Side-chain substitutions in a minibinder against a CdiI immunity protein domain

The surface covered by the binder was largely helical, with a stretch of leucines, alanines and proline bordered by charged and polar side chains. It belonged to a CdiI immunity protein domain-containing protein from Streptomyces carminius, and the binder was a 93-residue minibinder. All structures and outcomes described here were computational predictions, not laboratory measurements.

Target sequence: MSSWEVEVKFPRIKGFSWWVESDEYETLEEGLRAGMESEHPGGCRQELPLLAAEVQEALLLFPDPTELESSLRPVVPWASVSILRQILQLVNRHASEQH

Starting binder sequence: MNESQRTLQEAAFEIALSIFQEYKNEDNEEIEEILLQIAEDVREQYKNILLSAFADDEEERAEAWEEGERLFERIEELKEEVEEIAEELEEER

Structure prediction before any mutation:
């Protein structure tokens, strides 16, 4: 998959880079939580389902961790199976705890 | 997100992941087309499951849940279709 196809198909993953790469947070988990909470309560309905669906689709299309990294990292430098699964866990936790 | 919502989403994803892991490298156009449809259905199914948890309006939540269930059933049908095609290819070898 080309870099422009990644940008078209995964715009929300790309946009989530703001929270993942932020210097404001001491740990990756803190940044990810801040990203989830920044959508609550008004954006959760609109934004989190789209983000989660993109992440899950990426995990399906590139089930091999090396393939996922090589395909996504030209556009999403932090991409890995581990981080993407963690994003899904946090979305599901937010949905369970806050809704 | 209640247990039924989580269970349905996880089942859909695990079914799809298993099919992709087994068949993504099969050199067959029909299988490839079905895999792409499964990926689209899983994407839409997860969106609807989460919407059924997030939406404020009870009618919207019910409609999203019903769509999530319908998509799960379609994912299962597509899985069976891929397996039938793969079985036919094995018999022809």
């Amino acid at each position: 998959m080309s870099s422009w196809e990644v940008e078209v198909k995964f715009p929300r993953i790309k946009g989530f880079s703001w929270w993942v790469e932020s210097d404001e947070y001491e740990t990756l988990e803190e940044g990810l939580r801040a990203g989830m909470e920044s959508e609550h309560p008004g954006g959760c309905r609109q934004e989190l389902p789209l983000l989660a669906a993109e992440v899950q689709e990426a995990l399906l299309l590139f089930p091999d961790p090396t393939e996922l990294e090589s395909s996504l990292r030209p556009v999403v430098p932090w991409a890995s199976v581990s981080i993407l699964r963690q994003i899904l866990q946090l979305v599901n936790r937010h949905a369970s705890e806050q809704h | 997100m209640n247990e039924s919502q989580r269970t349905l989403q996880e089942a859909a994803f695990e079914i799809a992941l298993s099919i992709f892991q087994e068949y993504k490298n099969e050199d067959n156009e029909e299988i490839e087309e079905i895999l792409l449809q499964i990926a689209e259905d899983v994407r839409e199914q997860y969106k609807n499951i989460l919407l059924s948890a997030f939406a404020d309006d009870e009618e919207e939540r019910a409609e999203a849940w019903e769509e999530g269930e319908r998509l799960f059933e379609r994912i299962e049908e597509l899985k069976e279709e891929v397996e039938e095609i793969a079985e036919e290819l094995e018999e022809e070898r």

In the starting model, the binder's first helix lay against target L59 and L60, while its second ran from target L60 past A53 and P49 to R45. Each mutant was made from, and compared with, the best design so far, called the incumbent.

The first mutant carried E40F, which raised predicted affinity relative to the starting design. Neither glutamate nor phenylalanine at this position in the second helix touched the target steadily, so the contacts did not explain the gain. E40F was carried forward.

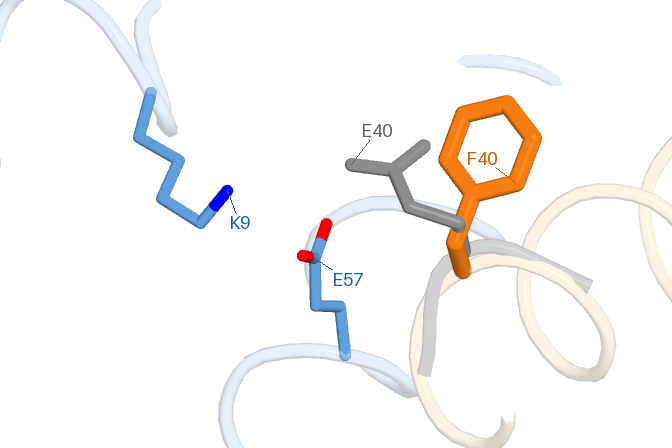
Binder substitution E40F is shown with target K9 and E57, with the old side chain in gray, the new one in orange and target residues in blue. Throughout, dashed lines are the polar contacts of just the one model drawn; the discussion ignores those that don't recur across predictions.

In the K24V, L50A, F54L and E60L mutant, the modelled interaction was greatly weakened. Binder K24 and E60 gave up salt bridges to target E67 and R45, and alanine at binder position 50 no longer reached target V91. Binder F54 had nestled among target C44, R45, L48, P49, H94, A95 and H99, whereas leucine kept only R45 and A95. Both charge pairing and nonpolar packing thinned, and no single substitution could be blamed.

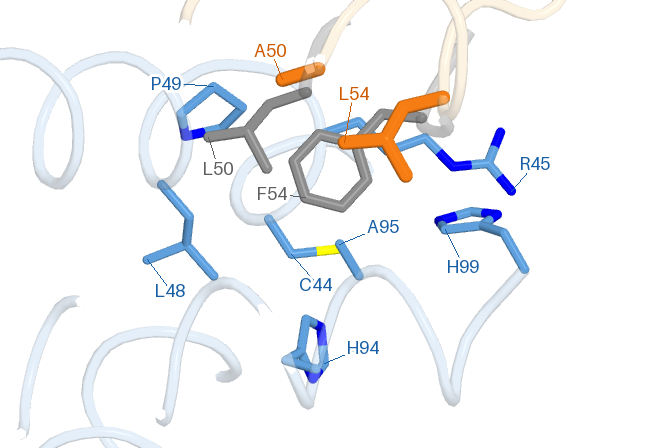
Binder F54L and L50A are shown with target C44, R45, L48, P49, H94, A95 and H99.

The V42N and K47W substitutions, both in the second helix, compromised predicted affinity. Asparagine traded valine's packing against target Q56 and L60 for a hydrogen bond to Q56. Binder K47 had lain along target P49, L50 and A53, but tryptophan met only P49. The salt bridge from binder R43 to target E57 also disappeared.

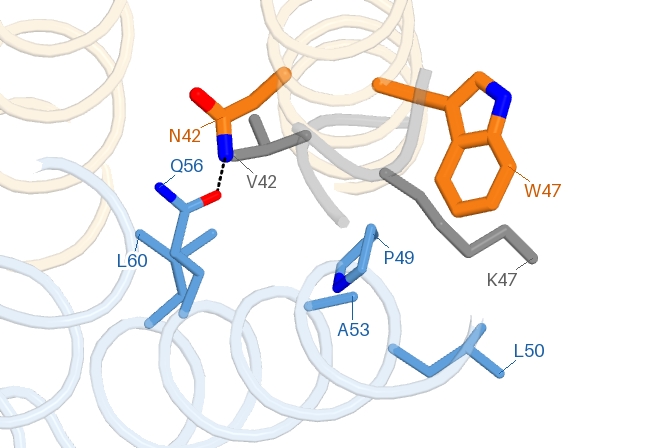
Binder K47W and V42N are shown with target P49, L50, A53, Q56 and L60.

Combining L17M, V42F, R43N and E60R lowered predicted affinity sharply and left no reliable pose. Binder L17 and V42 had both rested on target L60, while binder R43 and E60 had paired with target E57 and R45. Crowding around the leucine, loss of the salt bridges or repulsion between arginines could each have contributed.

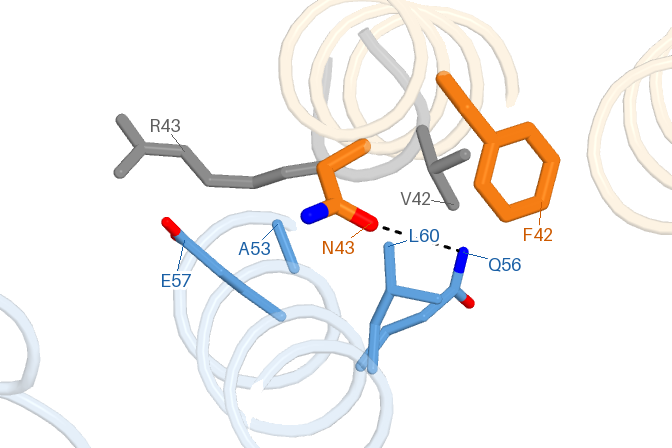
Binder R43N and V42F are shown with target A53, Q56, E57 and L60.

In the M1I mutant, the computed interaction was essentially preserved. At the binder's N terminus, isoleucine still packed against target N92 and A95 and kept a backbone hydrogen bond to S96, though it lost the one to A95 and the packing against S96. Another aliphatic side chain apparently served about as well, and the incumbent stood.

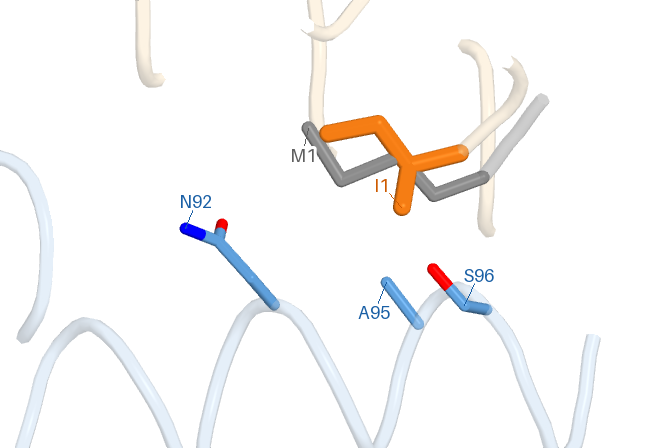
Binder M1I is shown with target N92, A95 and S96.

The Y46F and K47R pair reduced predicted affinity. Binder Y46, in the second helix, had touched target A52, Q56 and L88 and hydrogen-bonded to N92. Phenylalanine, lacking the hydroxyl, kept only Q56. Arginine preserved the charge at binder position 47 but, like tryptophan, touched only target P49. Either change might have caused the decline.

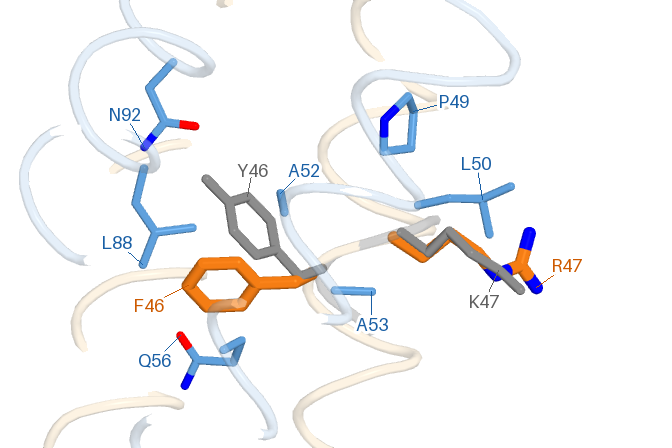
Binder Y46F and K47R are shown with target P49, L50, A52, A53, Q56, L88 and N92.

With Q9R and F54H, predicted affinity fell steeply, and the binder could not be placed with confidence. Binder Q9, in the first helix, had only grazed target Q56 and N92. Histidine may have been too polar for the site that binder F54 filled near target P49 and A95, although the longer, charged arginine was an equally untested suspect.

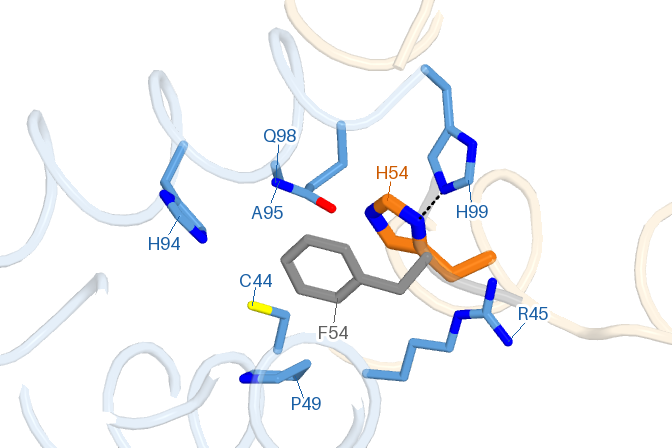
Binder F54H is shown with target C44, R45, P49, H94, A95, Q98 and H99.

In the F20Y and R43E mutant, the modelled interaction was severely weakened, again without a dependable pose. Tyrosine added a hydroxyl to a first-helix ring that had lain on target L60. Glutamate reversed the charge facing target E57, plausibly turning attraction into repulsion.

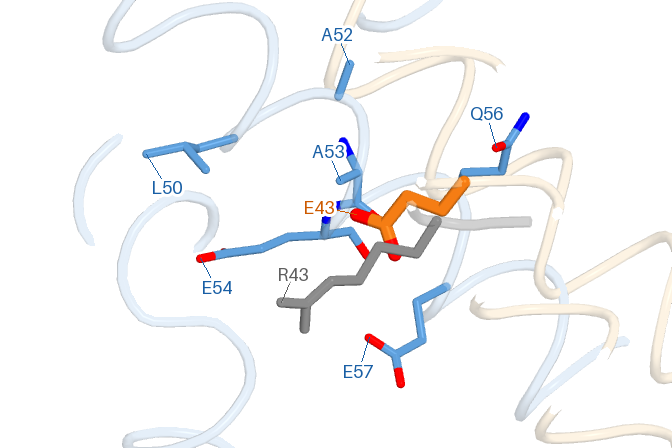
Binder R43E, laid onto the earlier design's pose, is shown with target L50, A52, A53, E54, Q56 and E57.

The K47W substitution alone badly compromised predicted affinity. Tryptophan again kept target P49 and lost L50 and A53, suggesting that a rigid ring could not follow the helix surface as lysine's flexible chain did. The loss exceeded that seen alongside V42N, so the asparagine may have partly compensated.

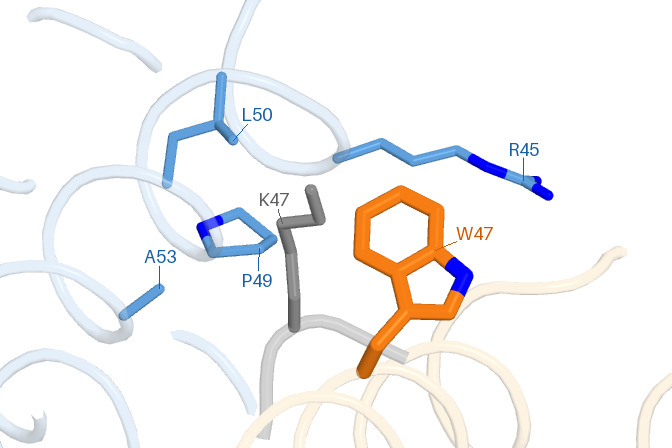
Binder K47W is shown with target R45, P49, L50 and A53.

Introducing M1Y and K47T lowered predicted affinity. Tyrosine retained the packing against target N92, A95 and S96 and added a hydrogen bond to N92, but lost the backbone bond to A95. The short threonine reached only target P49, and the bridge from binder R43 to target E57 was lost. The result fitted a preference for lysine at position 47 without isolating it.

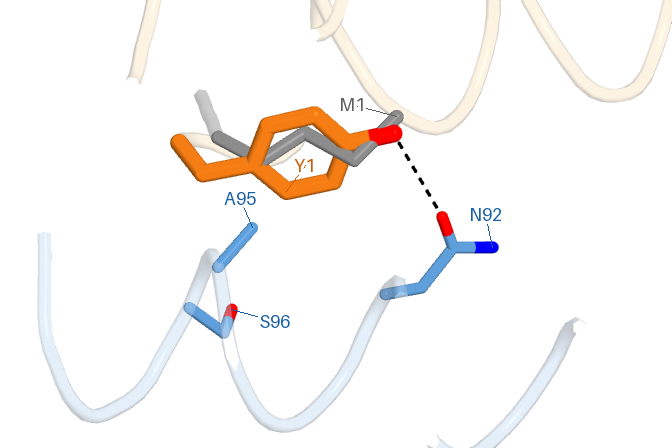
Binder M1Y is shown with target N92, A95 and S96.

In the R43Y mutant, the computed interaction was drastically weakened, and no credible pose emerged. Arginine had packed against target A53 while pairing with E57, and a neutral ring could not reproduce that pairing. This single substitution suggested that losing R43 had also contributed to the declines of the mutants containing R43N and R43E.

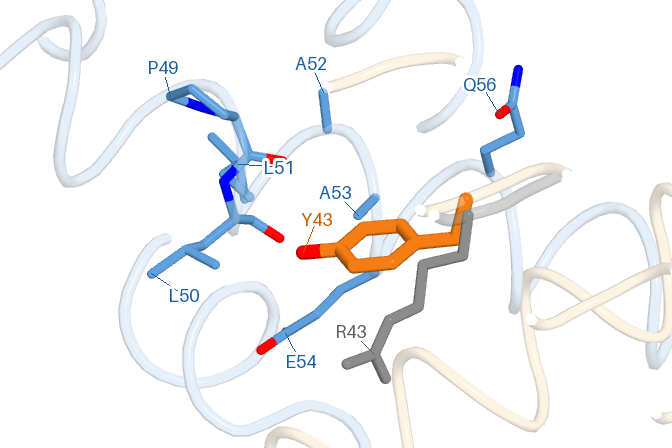
Binder R43Y, laid onto the earlier design's pose, is shown with target P49, L50, L51, A52, A53, E54 and Q56.

The Y46A and L51S substitutions boosted predicted affinity. Alanine surrendered the tyrosine's contacts and touched target A53 instead, while serine only brushed target P49, where leucine had packed against both R45 and P49. Elsewhere, binder Q9 hydrogen-bonded to target N92, and binder E14 and D56 formed salt bridges with target R85 and R45. Removing bulk from the second helix may have let the binder settle differently, although each of these bonds had also appeared in mutants that did not improve. Both substitutions were carried forward.

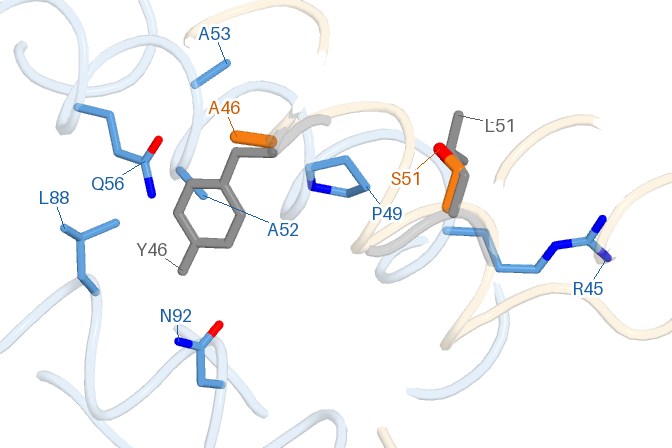
Binder Y46A and L51S are shown with target R45, P49, A52, A53, Q56, L88 and N92.

Adding A16S, F20A, L36K and D56E raised predicted affinity over the new incumbent. In the first helix, serine kept alanine's contact with target L60, while position 20 shifted from target L60 to P63 on losing its ring. Binder position 36 still only skimmed target L61. The loop residue E56 did not retain the bridge to target R45, and binder K24 lost its bridge to target E67. Binder A39, however, gained packing against target L60 and L61, perhaps because the smaller residue at position 20 allowed a closer approach. The substitutions were kept together, with no individual credit assignable.

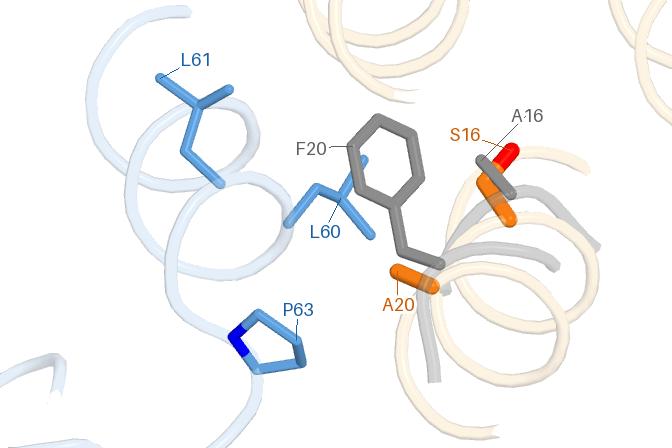
Binder F20A and A16S are shown with target L60, L61 and P63.

In the F54L mutant, the modelled interaction was roughly maintained. Leucine kept target R45, P49 and A95, added H99 and lost C44, L48 and H94, while the bridge from binder E60 to target R45 lapsed. In this background a sizeable nonpolar side chain seemed sufficient, which cautioned against blaming F54L for the earlier combined loss. The incumbent retained phenylalanine.

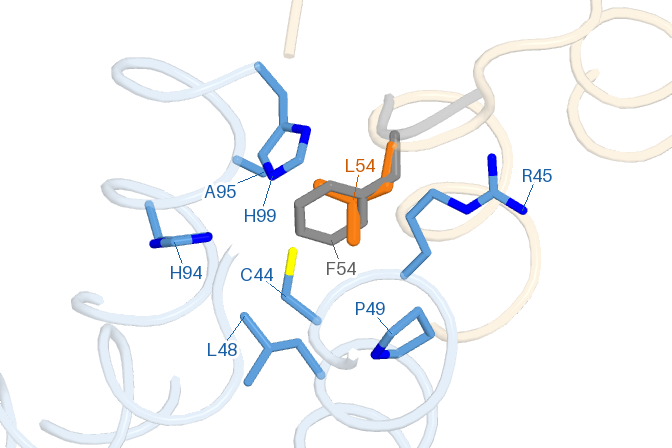
Binder F54L is shown with target C44, R45, L48, P49, H94, A95 and H99.

The K24R substitution left predicted affinity about unchanged. From the loop after the first helix, arginine packed against target P63 as lysine had, and added a hydrogen bond to the backbone of target L61. That peripheral bond brought no evident benefit, and lysine stayed.

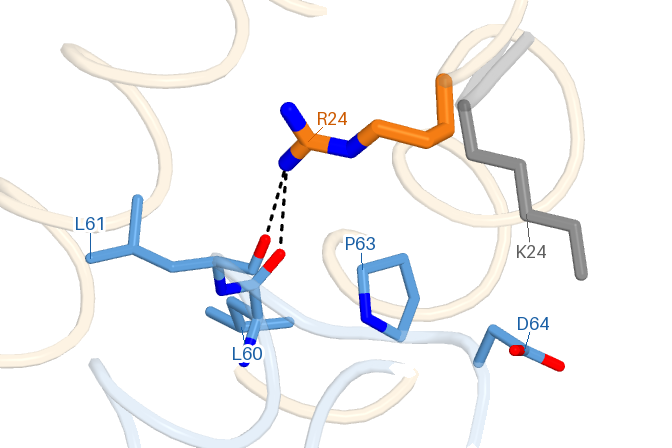
Binder K24R is shown with target L60, L61, P63 and D64.

Together, F13S and L17Q lowered predicted affinity greatly and left the pose unresolved. In the first helix, binder F13 had covered target Q56, L59 and L60, with binder L17 also on L60. Polar replacements probably stripped this leucine patch of its hydrophobic cover, though their separate effects were unknown.

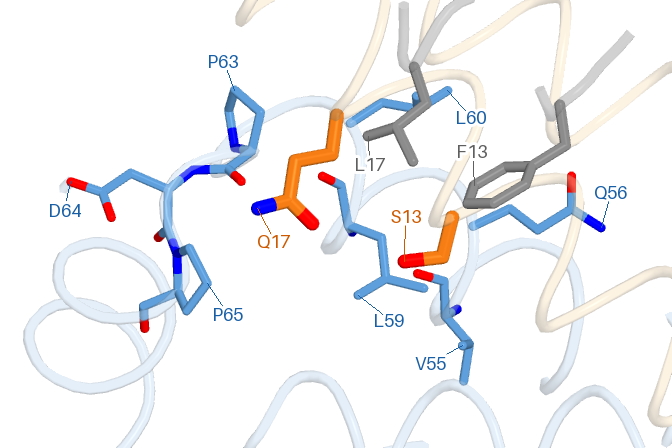
Binder F13S and L17Q, laid onto the earlier design's pose, are shown with target V55, Q56, L59, L60, P63, D64 and P65.

The best design overall therefore carried A16S, F20A, L36K, E40F, Y46A, L51S and D56E. Its interface was modelled with confidence, and it was predicted to bind far better than the starting design.

Final binder sequence: MNESQRTLQEAAFEISLSIAQEYKNEDNEEIEEILKQIAFDVREQAKNILSSAFAEDEEERAEAWEEGERLFERIEELKEEVEEIAEELEEER

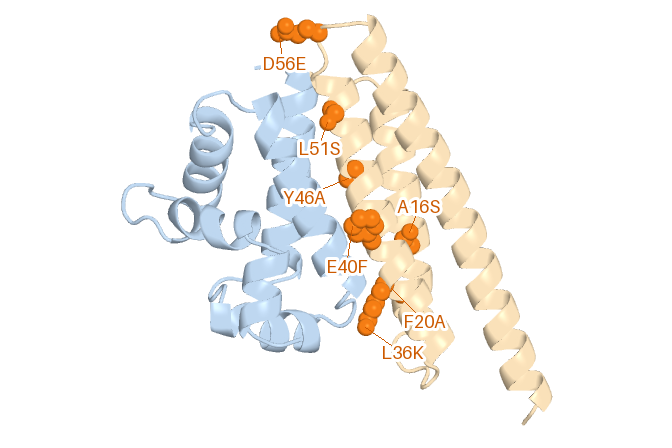
The whole final complex is shown with the target in pale blue, the binder in pale orange and side chains that differ from the start as orange spheres.

The predictions favored a binder that covered target L59 and L60 with hydrophobic side chains, here F13 and L17 supported by A39 and V42. They favored arginine at binder position 43, facing target E57, and lysine at 47, lying along target P49 and L50. Near target R45, P49 and A95, binder position 54 accepted phenylalanine or leucine, with binder L50 packing nearby. Small residues at binder positions 20, 46 and 51 suited the interface in the combinations tested, F40 helped for reasons unexplained, and positions 1 and 24 tolerated conservative changes. The clearest things to avoid were aromatic replacements for R43 or K47 and the joint loss of hydrophobic character at positions 13 and 17.